Student: This site on the SMI1/KNR4 family protein from Bacteroidales mixes exposed hydrophobic side chains with acidic and basic ones. How does a minibinder cover the greasy parts without stranding a charge?

The target: MITPIKKGQKVWWDAPIHEKTGEYDVLAVDHTRNMVRIGSEEETFETSPEYLTLTCPISEEDRQQVDKQKEHYRTLGKQGLELMRDIVSRFDDEEFSVEGYSVPVCDEDHDPCCVYGFSVKDGKLYASLDYDSGDIREVPVDSLRIGEIFDAFCELIENL

The starting binder: MMKLKDVKEDKKYIESVKEYKEYEETKYKLANKIAKKIMKGKKGEDYEEKKQKLIDKLLDQMR

Tutor: It has to match the surface position by position. All the structures and binding effects here are a model's predictions, not measurements. Each mutant is compared with the parent, the best design so far.

Student: What does p.Leu30Phe/p.Leu54Val do?

Tutor: Predicted affinity decreases. In the parent, helix 2's Leu30 rests against target Gln65 and Val66, and helix 3's Leu54 against target Trp12. The mutant has no reliable placement, so I cannot say whether the larger ring or the shorter valine is responsible.

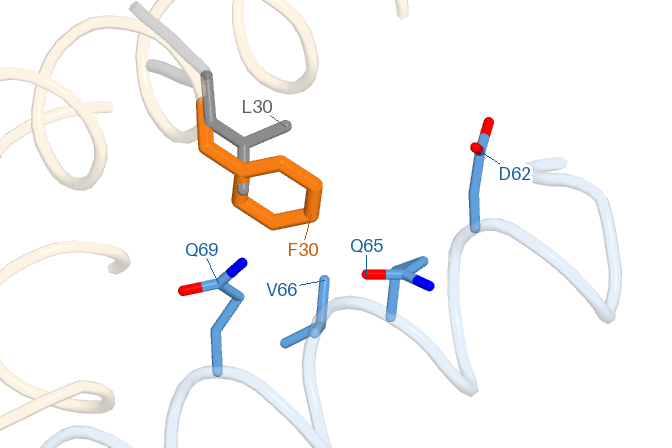
Binder p.Leu30Phe near target Gln65 and Val66, with the old side chain gray, the new one orange and target residues blue. The close-ups each come from a single predicted structure, whose polar contacts are dashed; the discussion ignores those that don't recur across predictions.

Student: And p.Tyr23Ser/p.Gln61Glu?

Tutor: That is expected to be a stronger binder, and it becomes the parent. Tyr23, in helix 2, lies across target Gln69, His72, Tyr73 and Leu76. Serine gives up that coverage but hydrogen-bonds to Gln69, while binder Tyr20 and Glu24 reach target Tyr73. In helix 3, Glu61 replaces a marginal contact with a salt bridge to target Arg63, despite the nearby target Asp67. Either mutation could supply the gain.

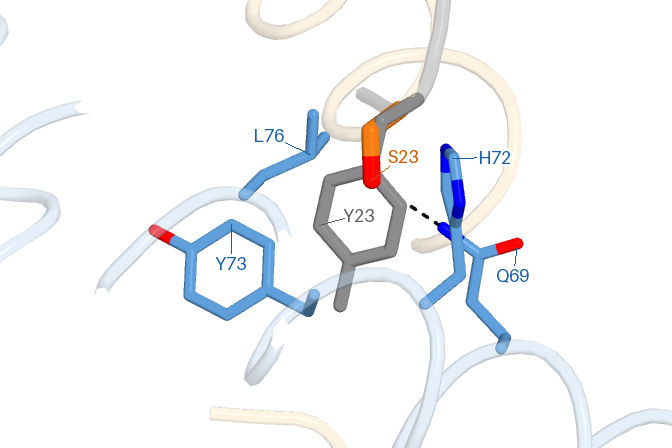
Binder p.Tyr23Ser beside target Gln69, His72, Tyr73 and Leu76.

Student: How does p.Val7Ala/p.Ser23Leu/p.Glu49Asp fare?

Tutor: It is predicted to bind worse. Val7, in helix 1, sits against target Ile87, Phe91 and Ile157, whereas alanine only grazes Ile87. Leu23 contacts target His72 and Tyr73 but loses the hydrogen bonding to Gln69. Asp49 adds a hydrogen bond to target His18, which apparently cannot offset those losses.

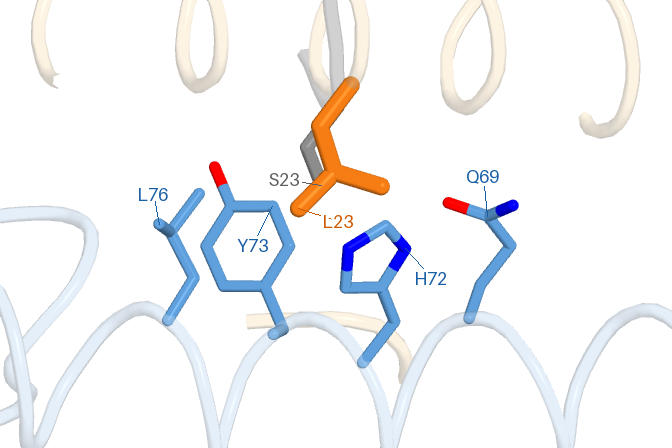
Binder p.Ser23Leu beside target Gln69, His72 and Tyr73.

Student: What about p.Tyr13Leu/p.Glu24Tyr, both in helix 2?

Tutor: Computed binding goes down. Tyr13 spans target Ile87, Phe153, Cys154 and Ile157; leucine keeps Ile87 but otherwise turns to Leu83 and Phe150. Tyr24 loses the glutamate's hydrogen bond to target Tyr73 and finds no stable partner. Binder Ser23 also releases target Gln69, so both hydrophobic fit and polar pairing may suffer.

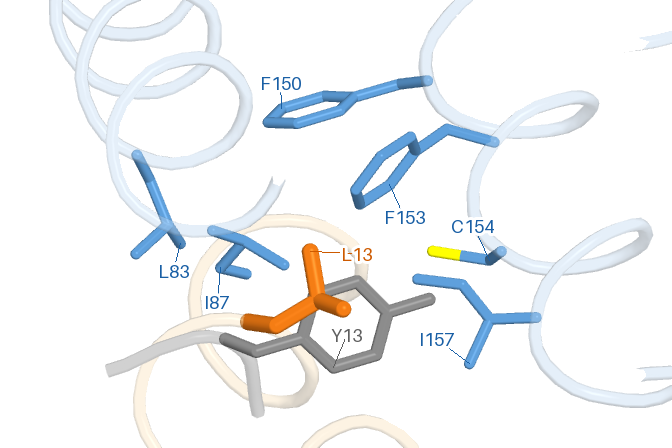
Binder p.Tyr13Leu among target Leu83, Ile87, Phe150, Phe153, Cys154 and Ile157.

Student: Does p.Met1Glu/p.Ser16Val change anything?

Tutor: Predicted affinity is essentially unchanged, and the parent stays. Val16, in helix 2, meets target Leu83 and Phe150, which serine only skims, while Glu1 loses the terminal methionine's contact with target Asp92. The effects may cancel, or both may be small.

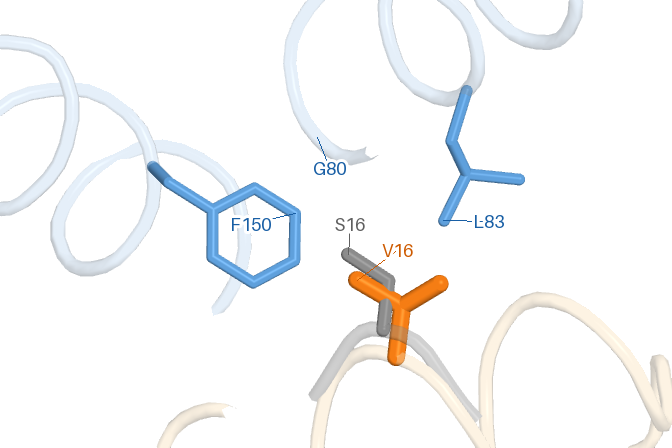
Binder p.Ser16Val near target Gly80, Leu83 and Phe150.

Student: What happens with p.Tyr20His/p.Thr26Trp/p.Lys27Ile?

Tutor: It is expected to be a much weaker binder. In the parent's helix 2, Tyr20 contacts target Phe150 and hydrogen-bonds to Tyr73 and Asp151, Thr26 touches target Gln69, and Lys27 is peripheral. Histidine is more polar at a partly greasy spot, and tryptophan may crowd Gln69, but the mutant's placement is too uncertain to tell.

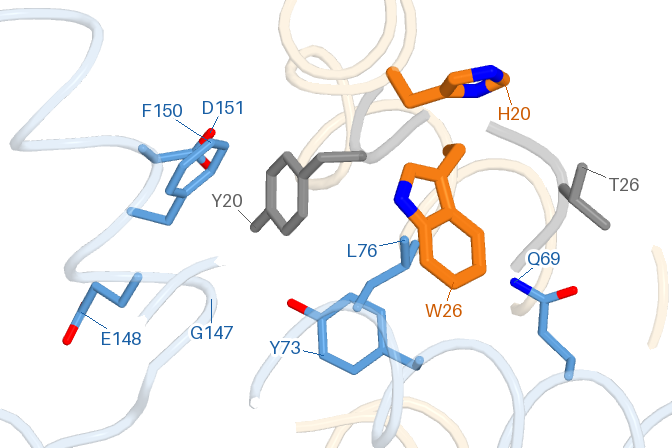
Binder p.Tyr20His/p.Thr26Trp, overlaid on the parent's pose, near target Gln69, Tyr73, Phe150 and Asp151.

Student: And p.Lys8Asn/p.Val17Trp?

Tutor: Predicted affinity falls sharply. Lys8, in helix 1, lies along target Ile157 and Glu158, and Val17, in helix 2, meets target Phe150. Asparagine lacks lysine's reach and charge, and tryptophan may not fit a valine's space. Both are guesses, since no convincing complex emerges.

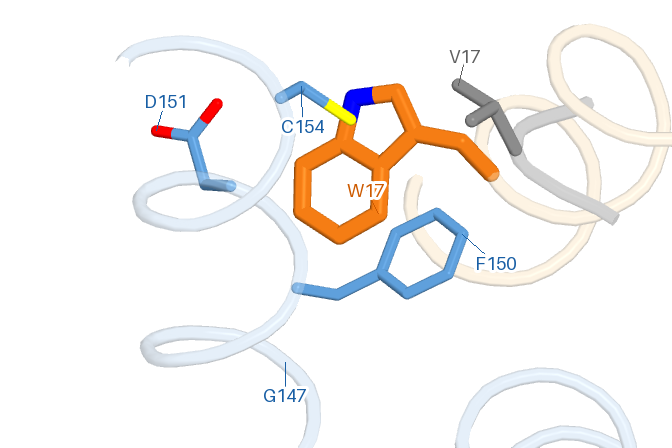
Binder p.Val17Trp near target Phe150, Asp151 and Cys154.

Student: What comes of p.Ile38Val/p.Leu54Ile?

Tutor: Computed binding goes up, making this the parent. Ile38, in helix 2, touches target Trp12, Pro57 and Ile58. Valine instead meets Thr55, Cys56 and Ile58 and forms a main-chain hydrogen bond with Cys56, perhaps because a smaller side chain lets the backbones approach. Ile54 keeps target Trp12 but loses Thr21, and binder Lys8 gains a salt bridge to target Glu158. The two mutations' shares cannot be separated.

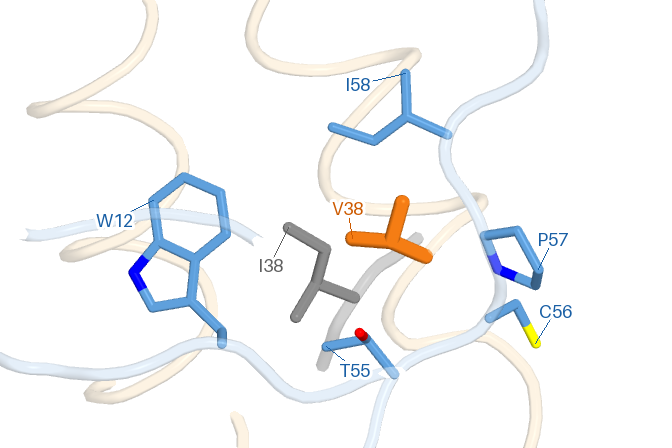
Binder p.Ile38Val beside target Trp12, Thr55, Cys56, Pro57 and Ile58.

Student: How about p.Leu4Lys/p.Tyr20Ile/p.Lys57Arg?

Tutor: This mutant is predicted to bind worse. Leu4, in helix 1, covers target Ile157 and Leu160; lysine reaches Glu158 and loses Ile157, bringing charge to a hydrophobic patch. Ile20 keeps only target Phe150, dropping tyrosine's contacts with Tyr73, Leu76 and Gly77. Arg57, in helix 3, loses lysine's hold on target Trp12, His18 and Thr21. Any of these losses could matter.

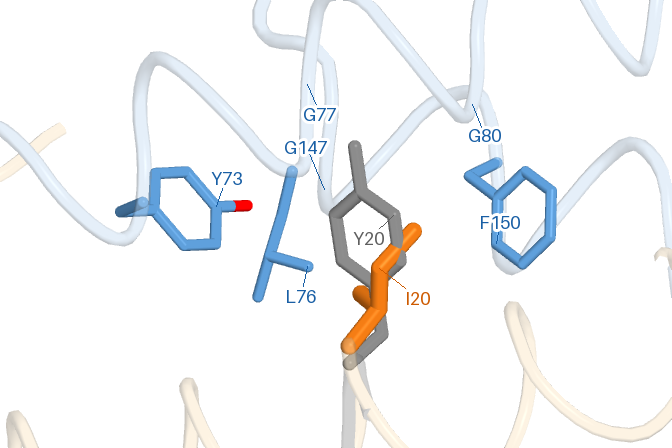
Binder p.Tyr20Ile near target Tyr73, Leu76, Gly77 and Phe150.

Student: What does p.Lys12Tyr/p.Lys33Thr give?

Tutor: A large drop in computed binding, with no trustworthy placement. In the parent's helix 2, Lys12 only brushes target Leu83, but Lys33 forms a salt bridge with target Asp62 and a hydrogen bond with Gln65. Short, neutral threonine cannot make that bridge, a plausible cause, though the new tyrosine may contribute.

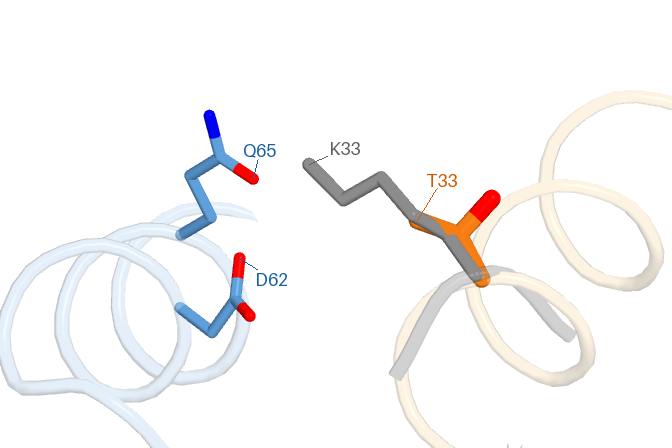
Binder p.Lys33Thr, overlaid on the parent's pose, near target Asp62 and Gln65.

Student: And p.Leu30Phe/p.Glu61Asp?

Tutor: Predicted affinity decreases greatly, and the local contacts do not explain it. Phe30 keeps target Gln65 and Val66 and adds Gln69. Asp61 forms a salt bridge with target Lys70, which this parent's glutamate hardly reaches. Farther away, binder Asp10 loses target Arg90 and binder Leu4 loses target Ile157. Both mutants containing Phe30 fare poorly in the predictions, but neither isolates it.

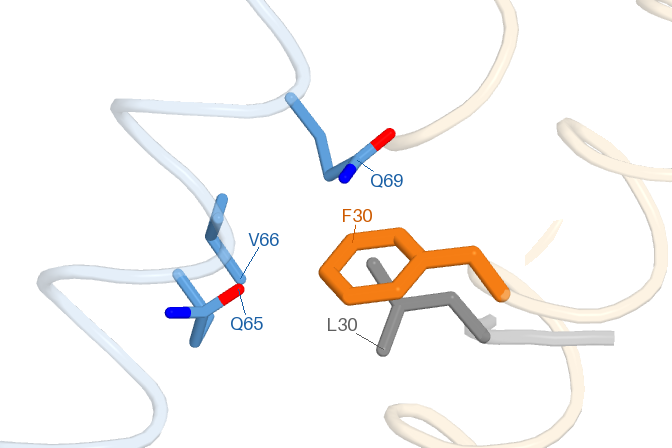
Binder p.Leu30Phe against target Gln65, Val66 and Gln69.

Student: What about p.Val7Gln/p.Glu61Gln?

Tutor: It is predicted to bind far worse, and its position on the target is uncertain. Glutamine puts a polar amide where Val7 nestles among target Ile87, Phe91 and Ile157. Gln61 removes a charge that has little target contact in this parent. I suspect position 7, since the alanine mutant also loses predicted affinity, but both carry other mutations.

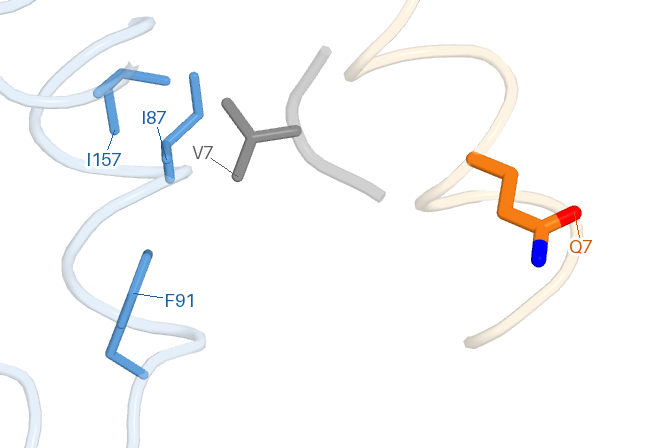
Binder p.Val7Gln, overlaid on the parent's pose, among target Ile87, Phe91 and Ile157.

Student: How does p.Ser16Tyr/p.Met62His do?

Tutor: Computed binding goes down steeply. Tyr16 reaches much farther than serine, touching target Leu76, Gln79, Gly80, Leu83 and Phe150. However, His62, in helix 3, loses methionine's contacts with target Val66 and Gln69. Binder Tyr20 also loses its hydrogen bond to the target's Leu76 backbone, and binder Lys8 its bridge to target Glu158. The ring may gain its contacts by displacing others.

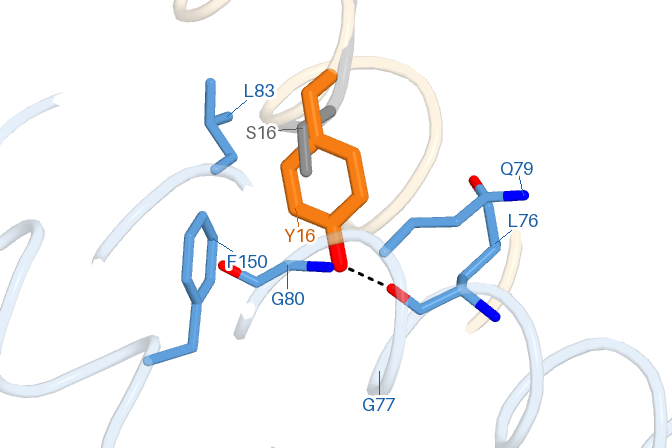
Binder p.Ser16Tyr beside target Leu76, Gln79, Gly80, Leu83 and Phe150.

Student: And p.Tyr13Glu/p.Lys57Tyr?

Tutor: Expect a much weaker binder. Glu13 pairs with target Arg90 but abandons Ile87, Phe153 and Cys154. Tyr57 keeps target Trp12 and adds Cys56, while losing Thr21 and the hydrogen bond to the His18 backbone. The binder shifts, and its Leu4 and Val7 lose hydrophobic contacts too. An exposed salt bridge is probably poor compensation.

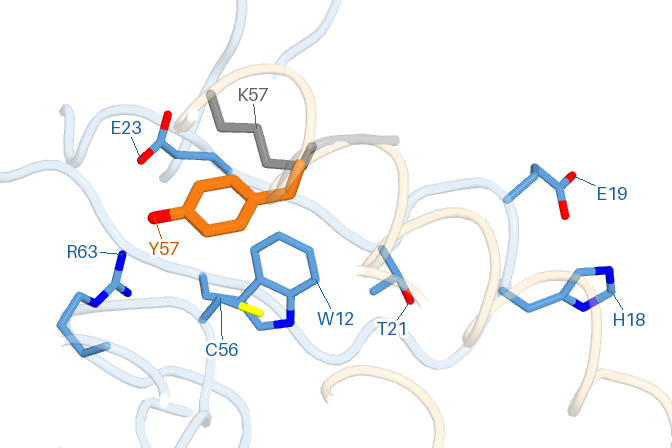
Binder p.Lys57Tyr near target Trp12, His18, Thr21 and Cys56.

Student: What follows from p.Asp10Met/p.Lys37Glu?

Tutor: Predicted affinity decreases markedly. Two salt bridges disappear: from the binder's loop residue Asp10 to target Arg90, and from Lys37, in helix 2, to target Asp62. Met10 finds no lasting partner, and Glu37 carries a charge likely to repel Asp62. Binder Asp6 and Glu9 take over Arg90, but Leu4 and Val7 lose hydrophobic contacts.

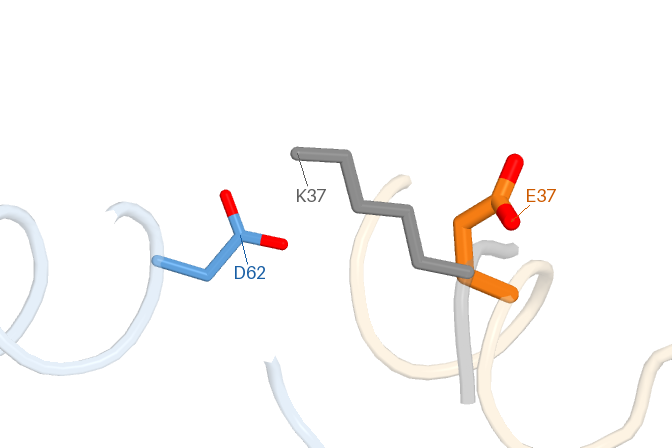
Binder p.Lys37Glu near target Asp62.

Student: What about p.Tyr20Ile/p.Lys27Ile/p.Lys57Arg?

Tutor: It is predicted to bind better and becomes the parent. Ile20 again keeps only target Phe150, but Ile27 now rests on target Tyr73, which lysine scarcely touches. Arg57 holds target Trp12 and Thr21 and hydrogen-bonds to the backbone of Glu19 and Thr21. Binder Ser23 loses its bonds to target Gln69, so those seem dispensable here.

The mutations at 20 and 57 also appear in the mutant containing p.Leu4Lys. The reversal therefore points to keeping Leu4, adding Ile27, or both. Ile27 also occurs in the unfavorable mutant with His20 and Trp26, so it guarantees nothing alone.

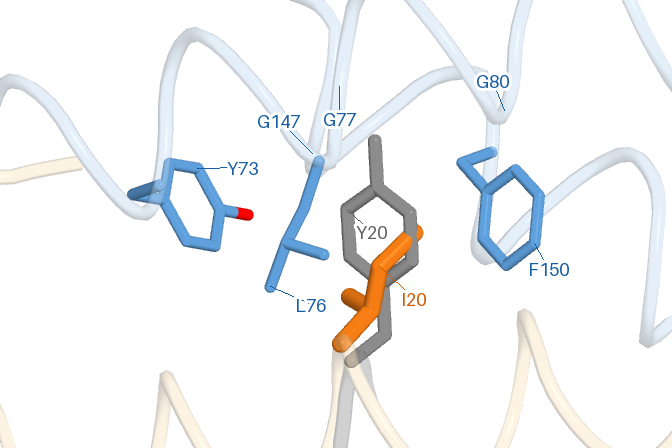
Binder p.Tyr20Ile beside target Tyr73, Leu76, Gly77 and Phe150.

Student: Which design is best overall?

Tutor: That last one, which carries p.Tyr20Ile/p.Tyr23Ser/p.Lys27Ile/p.Ile38Val/p.Leu54Ile/p.Lys57Arg/p.Gln61Glu. Its interface is modelled with confidence, and it is expected to be a far stronger binder than the start.

Its sequence: MMKLKDVKEDKKYIESVKEIKESEETIYKLANKIAKKVMKGKKGEDYEEKKQKIIDRLLDEMR

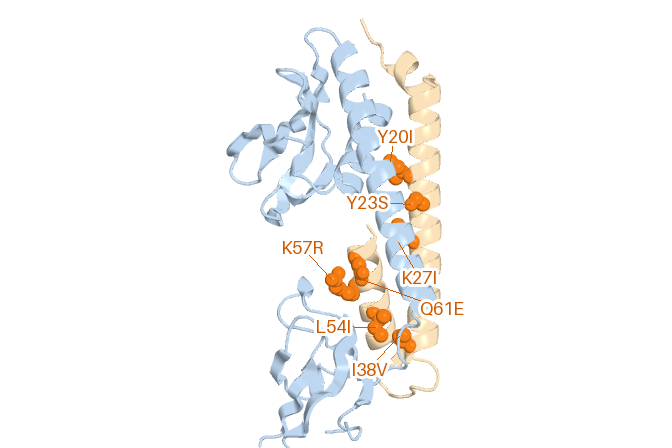
The final complex, with the target pale blue, the binder pale orange and side chains that differ from the start as orange spheres.

Student: So what does this target want from a binder?

Tutor: With the caution that mutations always come in groups here, the predictions favor hydrophobic cover from binder Leu4, Val7 and Tyr13 over the target patch of Ile87, Phe91, Phe153, Ile157 and Leu160. They favor modest aliphatic side chains at binder positions 17 and 20 against target Phe150, 27 against Tyr73, 30 against Val66, 38 beside Cys56 and 54 against Trp12, along with Met62 on target Val66.

Among polar contacts, they favor binder Lys33 and Lys37 at target Asp62, Lys8 at target Glu158, Glu61 at target Arg63, and Arg57 reaching the target backbone around Thr21.

They disfavor mutants that shrink side chains or add polarity at the hydrophobic patch, remove the positive charges facing Asp62, or introduce large rings at binder positions 16, 17, 26 or 30, even where a ring adds contacts.